Scientist: The target is [Ribosomal protein bS18]-alanine N-acetyltransferase from Weissella kandleri.

Target sequence: MMNYQFTTQVAAADLTRITEQAYQHDGWTRQVYEQDLKQATSRYLALRVNGEIIAFLGASWVLDEFSVTNLAVLPVWQGHHLGETLLRETIQRLPQGTRLLLEVRPSNQKAVALYEKIGFQTYFMRPKYYHNPIEDAYLMDYTIK

Starting minibinder: MAEITEEEYREKQFKWLVRELVKGLRMLKKNDTPELRKSVIEIVDSLINNLKSDPNPDPDQKEMLKKLEALKEELKKQ

Modelled complex:
Amino acid sequence: MMNYQFTTQVAAADLTRITEQAYQHDGWTRQVYEQDLKQATSRYLALRVNGEIIAFLGASWVLDEFSVTNLAVLPVWQGHHLGETLLRETIQRLPQGTRLLLEVRPSNQKAVALYEKIGFQTYFMRPKYYHNPIEDAYLMDYTIK
Amino acid sequence: MAEITEEEYREKQFKWLVRELVKGLRMLKKNDTPELRKSVIEIVDSLINNLKSDPNPDPDQKEMLKKLEALKEELKKQ
Repeated sequence: MMNYQFTTQVAAADLTRITEQAYQHDGWTRQVYEQDLKQATSRYLALRVNGEIIAFLGASWVLDEFSVTNLAVLPVWQGHHLGETLLRETIQRLPQGTRLLLEVRPSNQKAVALYEKIGFQTYFMRPKYYHNPIEDAYLMDYTIK
Repeated sequence: MAEITEEEYREKQFKWLVRELVKGLRMLKKNDTPELRKSVIEIVDSLINNLKSDPNPDPDQKEMLKKLEALKEELKKQ
């Protein structure tokens, strides 16, 4: 039985550590997380096991729009549906009518499949959004009913 | 390696917050509620904080900061 706890209290060091391991040196730096944590619009939800943050979802929430900026799970904890767990708990904590938005590489089939399973749909395709390598982005959304 | 600098983060956030402010002000014009008004004030605060975080502000940014502060005070009166 996996014994994790949700927390909204996160530190830039923890977010950076998870990002570096999950993205192999791609993703936000510590300095960017430090900046984001200062924003009143920022929202973070994380999973903690034995005092350690092991996965998190970061977002910006303005008006009726909740833009997911990061969803990362430590590699050793992947395969336990923790990304889905974070996203579903986030949805449960948001008001009905809130529109969640995100960008994802079409080639990231695992993430796309997860978002579609939850109910996200692609509403736009932004050409050459990603650069290393160059790839379009699916812009996906889901409105809480 | 794709990375984002503090300056790039600031610029991306600024553009996004401006779009959200325009949307929020339009929504207030249609249906002004205390909850919506508070949200729009938070957007203005986020823009103010974003501009204040720039270590090298130019005159246009200083002018915009003054306008945002004035807008914040107008929103709080209503």

Colleague: Every structure and every effect on binding here is computed, not measured.

Scientist: What does Lys23Ser do, in the binder's first helix?

Colleague: Predicted affinity falls sharply. Lys23 lies against the target's Leu63 and forms salt bridges with its Asp64 and Glu65, whereas the serine variant cannot be placed reliably. Serine probably lacks both the reach and the positive charge that suit this acidic patch.

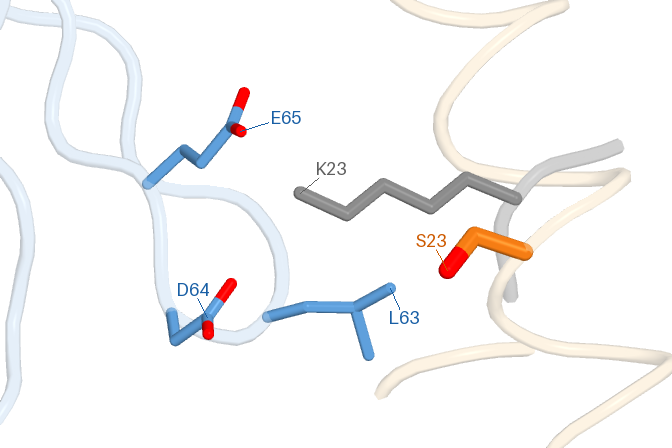
Lys23Ser beside target Leu63, Asp64 and Glu65, with the old side chain gray, the new one orange and target residues blue. Dashes in these pictures mark polar contacts in a single prediction; the text counts only contacts that most of the models share.

Scientist: And Tyr9Leu, in the same helix?

Colleague: It comes out far behind in the prediction. Tyr9 nestles among the target's Trp28, Val32, Gln35 and Asp36, and hydrogen bonds to Asp36. With leucine, no dependable binding arrangement emerges. Losing the ring, the hydroxyl or both could be responsible.

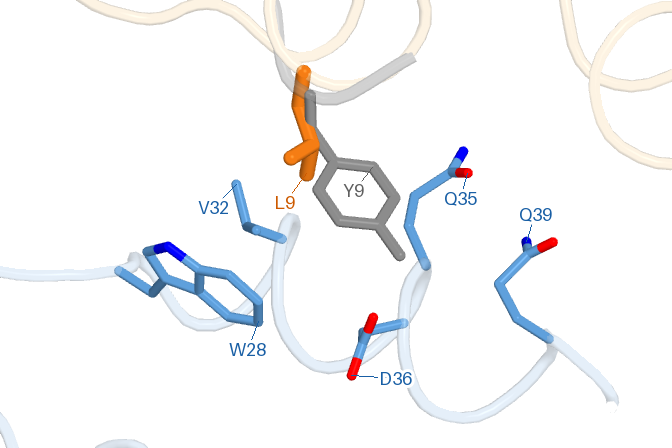
Tyr9Leu laid onto the earlier design's pose, near target Trp28, Val32, Gln35 and Asp36.

Scientist: What about Tyr9Phe?

Colleague: This too is expected to be a much weaker binder, and its placement is uncertain. Phenylalanine keeps the ring and lacks only the hydroxyl, which suggests that the hydrogen bond to the target's Asp36 is central to this anchor.

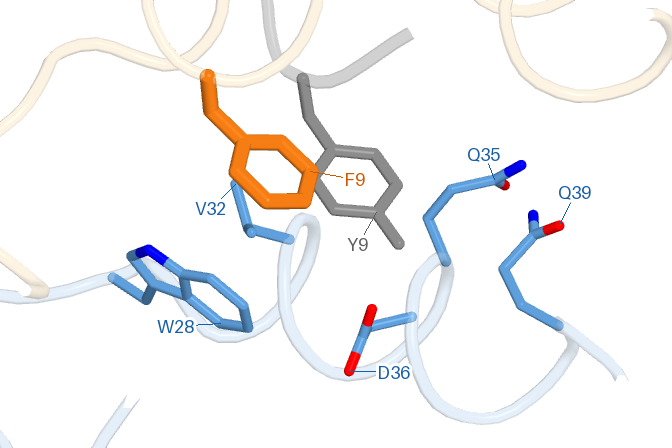
Tyr9Phe with target Trp28, Val32, Gln35, Asp36 and Gln39.

Scientist: How does Glu3Ala fare, in the binder's N-terminal loop?

Colleague: Predicted affinity rises, making this the incumbent. Glu3 only grazes the target's Gly27, and Ala3 brushes His25 and Gly27. Meanwhile, the binder's Met1 gains contact with the target's Gly27 and Trp28. Removing a negative charge near the target's Asp26 may let the loop settle closer.

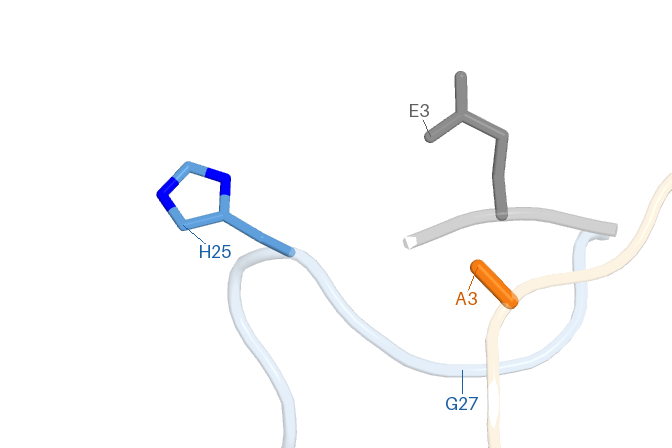
Glu3Ala next to target His25 and Gly27.

Scientist: The next step is Trp16Tyr+Ser46Asn, one change in each of the first two helices.

Colleague: Predicted affinity is far lower. In the incumbent, Trp16 rests against the target's Ser60 and Val62, while Ser46 just reaches its Thr41. The variant has no trustworthy pose, and this step alone cannot tell us which change is responsible.

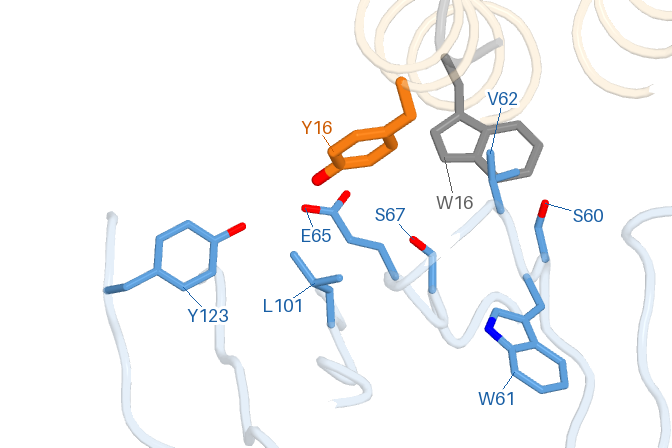
Trp16Tyr with target residues including Ser60, Val62, Glu65 and Ser67.

Scientist: What happens with Leu17Ile, in the first helix?

Colleague: It comes out behind in the prediction. Leu17 lightly touches the target's Val62, while isoleucine makes no consistent target contact. The binder's Trp16 now meets the target's Ser67, and its Glu20 sits near the like-charged Asp64. Isoleucine branches closer to the backbone, which may shift the helix unfavorably.

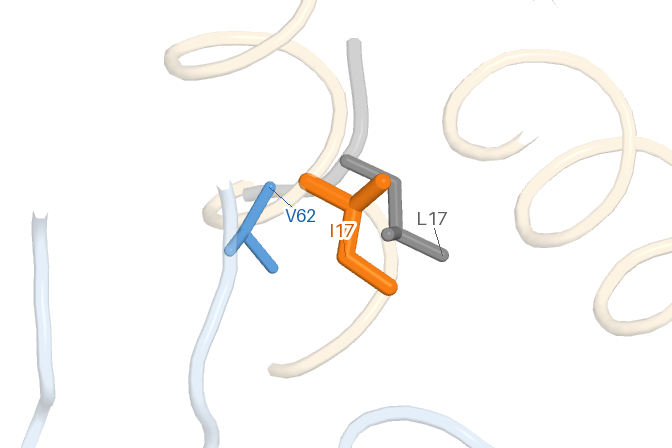
Leu17Ile near target Val62.

Scientist: And Met1Ile+Glu42Lys, in the N-terminal loop and second helix?

Colleague: Predicted affinity is essentially unchanged, so the incumbent stays. Ile1 keeps methionine's contacts with the target's Tyr23, Gly27 and Asn70, trading Trp28 for Asp26 and Thr69. Glu42 has no regular partner, whereas Lys42 reaches the target's Ala40 but approaches the positive Arg43. The binder's Ala2 also gains target Tyr130 as its Ile4 loses target Val32. Gains and losses may simply cancel.

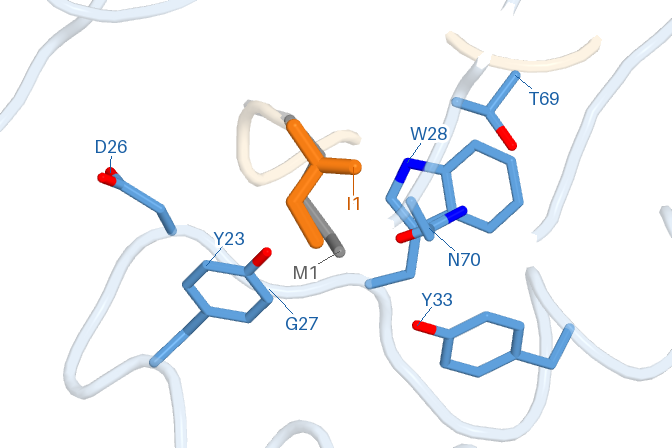
Met1Ile among target residues including Tyr23, Asp26, Gly27, Trp28, Thr69 and Asn70.

Scientist: What does Trp16Tyr do by itself?

Colleague: It is expected to be a stronger binder and becomes the incumbent, keeping Ala3. Tyrosine gives up the target's Ser60, retains Val62 and hydrogen bonds to Glu65. Its ring seems to suit the valine while its hydroxyl serves the neighboring acid.

Elsewhere, the binder's Ala2, Glu20 and Glu42 gain contact with the target's Tyr130, Leu63 and Ala40, respectively. The binder's Met1 leaves target Gly27 and Trp28, and its Lys23 loses the bridge to Glu65. This result also implicates Ser46Asn in the earlier pair, at least alongside Tyr16.

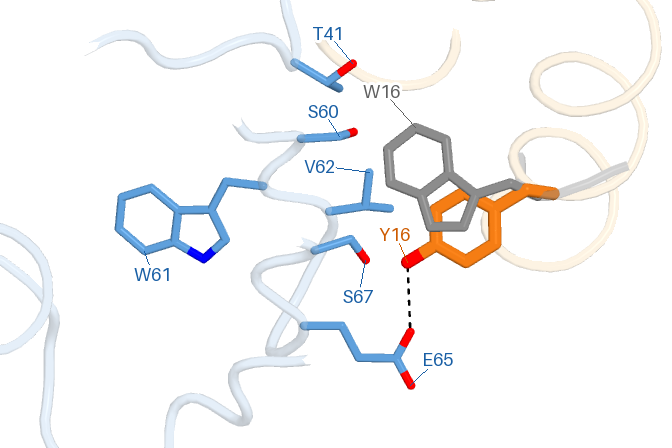
Trp16Tyr with target residues including Ser60, Val62 and Glu65.

Scientist: How about Gln13Asp+Ser53Asp, in the first and second helices?

Colleague: Predicted affinity falls a long way. Gln13 skims the target's Asp36 and Ser60, while Asp13 hydrogen bonds to its Gln39. At binder position 53, a hydrogen bond to target Gln35 gives way to a salt bridge with Lys38. The binder's Glu20 also loses target Leu63. These contacts don't explain so large a drop. An added acid near the target's Asp36 could be costly, but neither change is isolated.

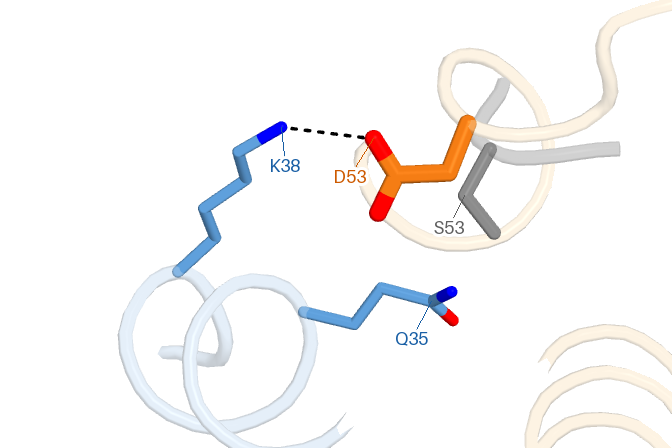
Ser53Asp with target Gln35 and Lys38.

Scientist: What about Ala2Pro, in the N-terminal loop?

Colleague: It comes out level in the prediction and isn't carried forward. Proline lies against the target's Tyr129 and Tyr130, just as alanine does. The binder's Ala3 loses a backbone hydrogen bond with target Asp26, while its Asn49 gains a hydrogen bond to target Gln39. Either compact nonpolar residue appears to suit the tyrosines.

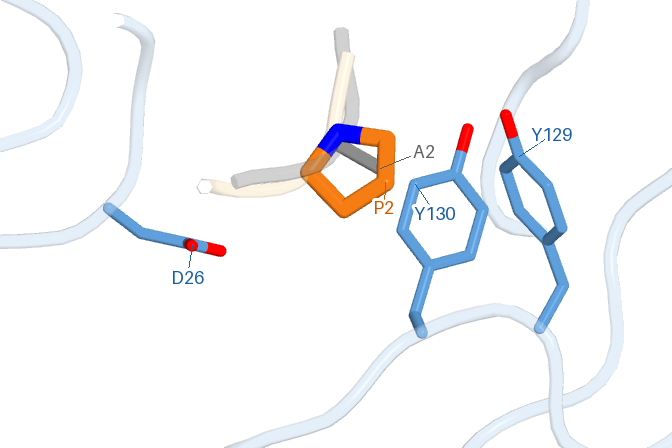
Ala2Pro beside target Asp26, Tyr129 and Tyr130.

Scientist: And Glu20Asp, in the first helix?

Colleague: Predicted affinity is much lower. Glu20 lies across the target's Val62 and Leu63, despite the like charge of nearby Glu65. The shorter aspartate keeps only Val62. The binder's Tyr16 also loses both its Val62 contact and its Glu65 hydrogen bond, though Met1 regains target Trp28. Glutamate's extra length probably helps cover this hydrophobic patch and keep the helix seated.

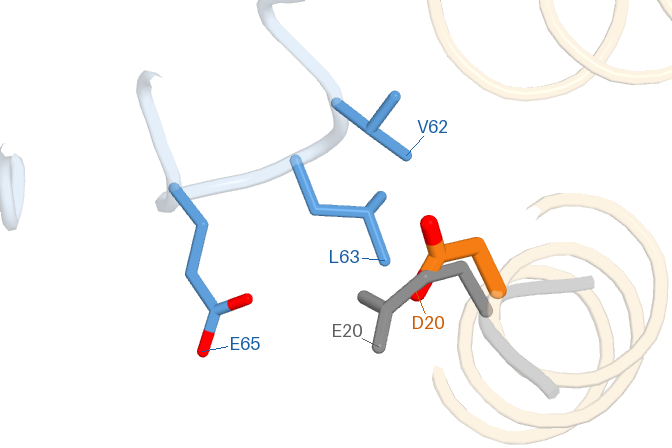
Glu20Asp near target Val62, Leu63 and Glu65.

Scientist: What comes of Ile4Phe+Ser39Tyr, in the N-terminal loop and second helix?

Colleague: The pair lands far behind in the prediction. Ile4 sits against the target's Trp28, and Ser39 is at the fringe of its Leu63. With both aromatic replacements, the binder's position becomes uncertain. Crowding is plausible, but could arise at either site.

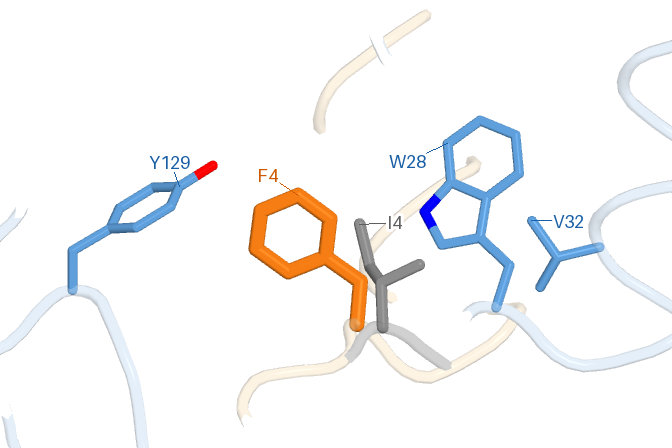
Ile4Phe laid onto the earlier design's pose, with target Trp28, Val32 and Tyr129.

Scientist: How does Glu6Arg do, early in the first helix?

Colleague: It is expected to be a far weaker binder. Glu6 leans on the target's Gln31, and the arginine variant finds no convincing placement. A long, positive side chain may fit poorly here, though that contact alone doesn't show why.

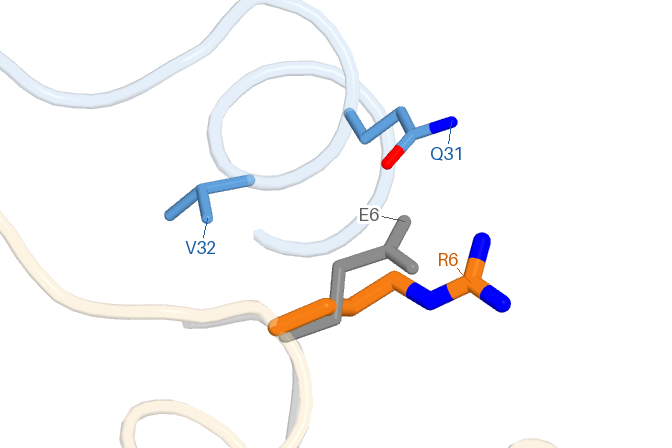
Glu6Arg beside target Gln31 and Val32.

Scientist: And Arg10Gln, a turn farther along?

Colleague: Predicted affinity falls. Both side chains rest against the target's Gln35, and the binder's Lys23 even regains its salt bridge with target Glu65. The contacts leave the decline unexplained.

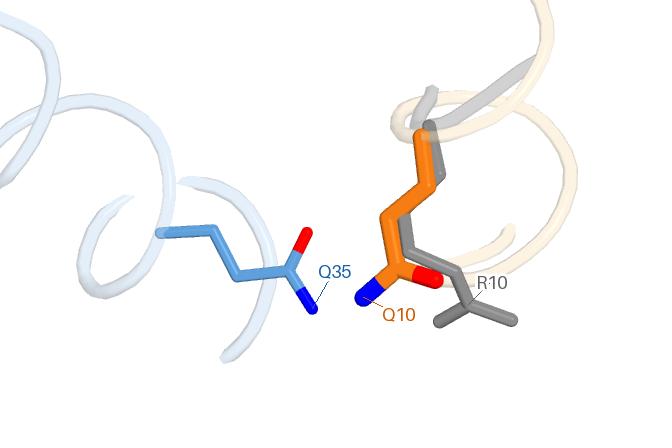
Arg10Gln next to target Gln35.

Scientist: What about Tyr16Leu+Ser46Ala?

Colleague: Predicted affinity drops steeply. Leu16 only skirts the target's Ser60, Val62 and Ser67, without tyrosine's hydrogen bond to Glu65. In the incumbent, Ser46 hydrogen bonds with the target's Gln39, Ala40 and Thr41, whereas alanine has no lasting contact. The binder's Glu20 loses target Leu63, and its Glu42 loses target Ala40 and a salt bridge with Arg43.

New salt bridges from the binder's Arg19 and Lys23 to target Glu65, and a hydrogen bond from its Glu6 to target Gln35, don't make up the loss. Both changes remove a bonding hydroxyl, so either may contribute.

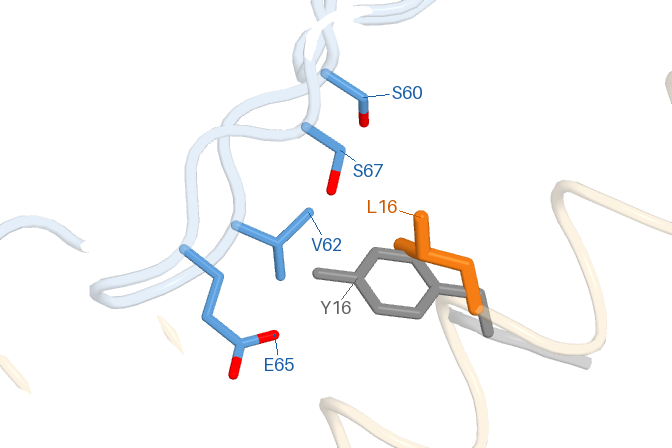
Tyr16Leu with target Ser60, Val62, Glu65 and Ser67.

Scientist: And Met1Gly+Glu6Leu?

Colleague: This comes out ahead in the prediction and becomes the incumbent. Gly1 gives up methionine's packing against the target's Thr69 and Asn70, but keeps the backbone hydrogen bond with Thr69 and adds one to Asn70. Leu6 extends glutamate's contact with target Gln31 to Val32 and Gln35, plausibly because a nonpolar side chain suits that helix face.

The binder's Asn49 gains a hydrogen bond to target Gln39, while its Ala2 and Glu20 lose target Tyr129 and Leu63, respectively. Neither change can take the credit alone.

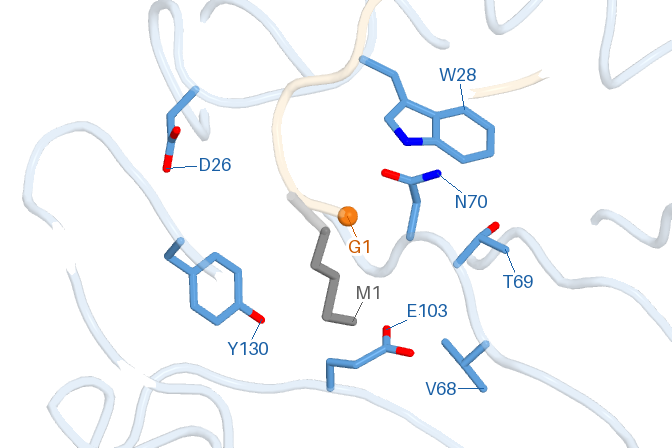
Met1Gly among target residues including Asp26, Trp28, Thr69 and Asn70.

Scientist: Which design is best overall?

Colleague: The one carrying Met1Gly+Glu3Ala+Glu6Leu+Trp16Tyr. Its predicted affinity is far higher than the starting design's, and its interface is modelled with confidence.

Final sequence: GAAITLEEYREKQFKYLVRELVKGLRMLKKNDTPELRKSVIEIVDSLINNLKSDPNPDPDQKEMLKKLEALKEELKKQ

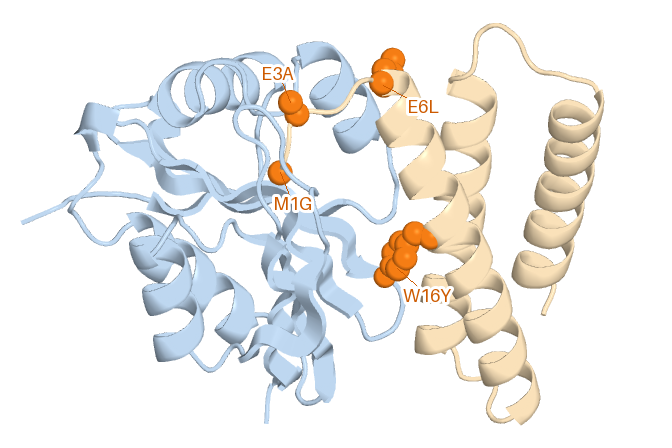
The whole final complex, with the target pale blue, the binder pale orange and side chains that differ from the start as orange spheres.

Scientist: So what does this target want from a binder?

Colleague: Along the first helix, the predictions favor side chains that combine packing with a polar tip. Tyr9 fits beside the target's Trp28 and Val32 while bonding to Asp36, and Tyr16 covers its Val62 while bonding to Glu65. Lys23 spans the target's Leu63 to pair with Asp64. Binder position 20 prefers glutamate's length, position 17 leucine and position 10 arginine.

At the N-terminus, they favor small residues whose backbones bond with the target's Asp26, Thr69 and Asn70, followed by Ile4 against its Trp28 and Leu6 against its Val32. Gly1 and Leu6 are supported only as a pair. In the second helix, Ile43 covers the target's Val62 and Leu63, Glu42 pairs with its Arg43, and the small, polar Ser46 bonds along its Gln39 to Thr41 stretch, with Asn49 also reaching Gln39.

The predictions argue against removing Tyr9's hydroxyl, shortening binder residue 20 or 23, placing arginine at 6 and, on evidence from paired changes, replacing Ser46. They also disfavor aspartates at 13 and 53 together, and aromatics at 4 and 39 together. An extra salt bridge is no guarantee of higher predicted affinity, especially if it comes at the expense of these anchors.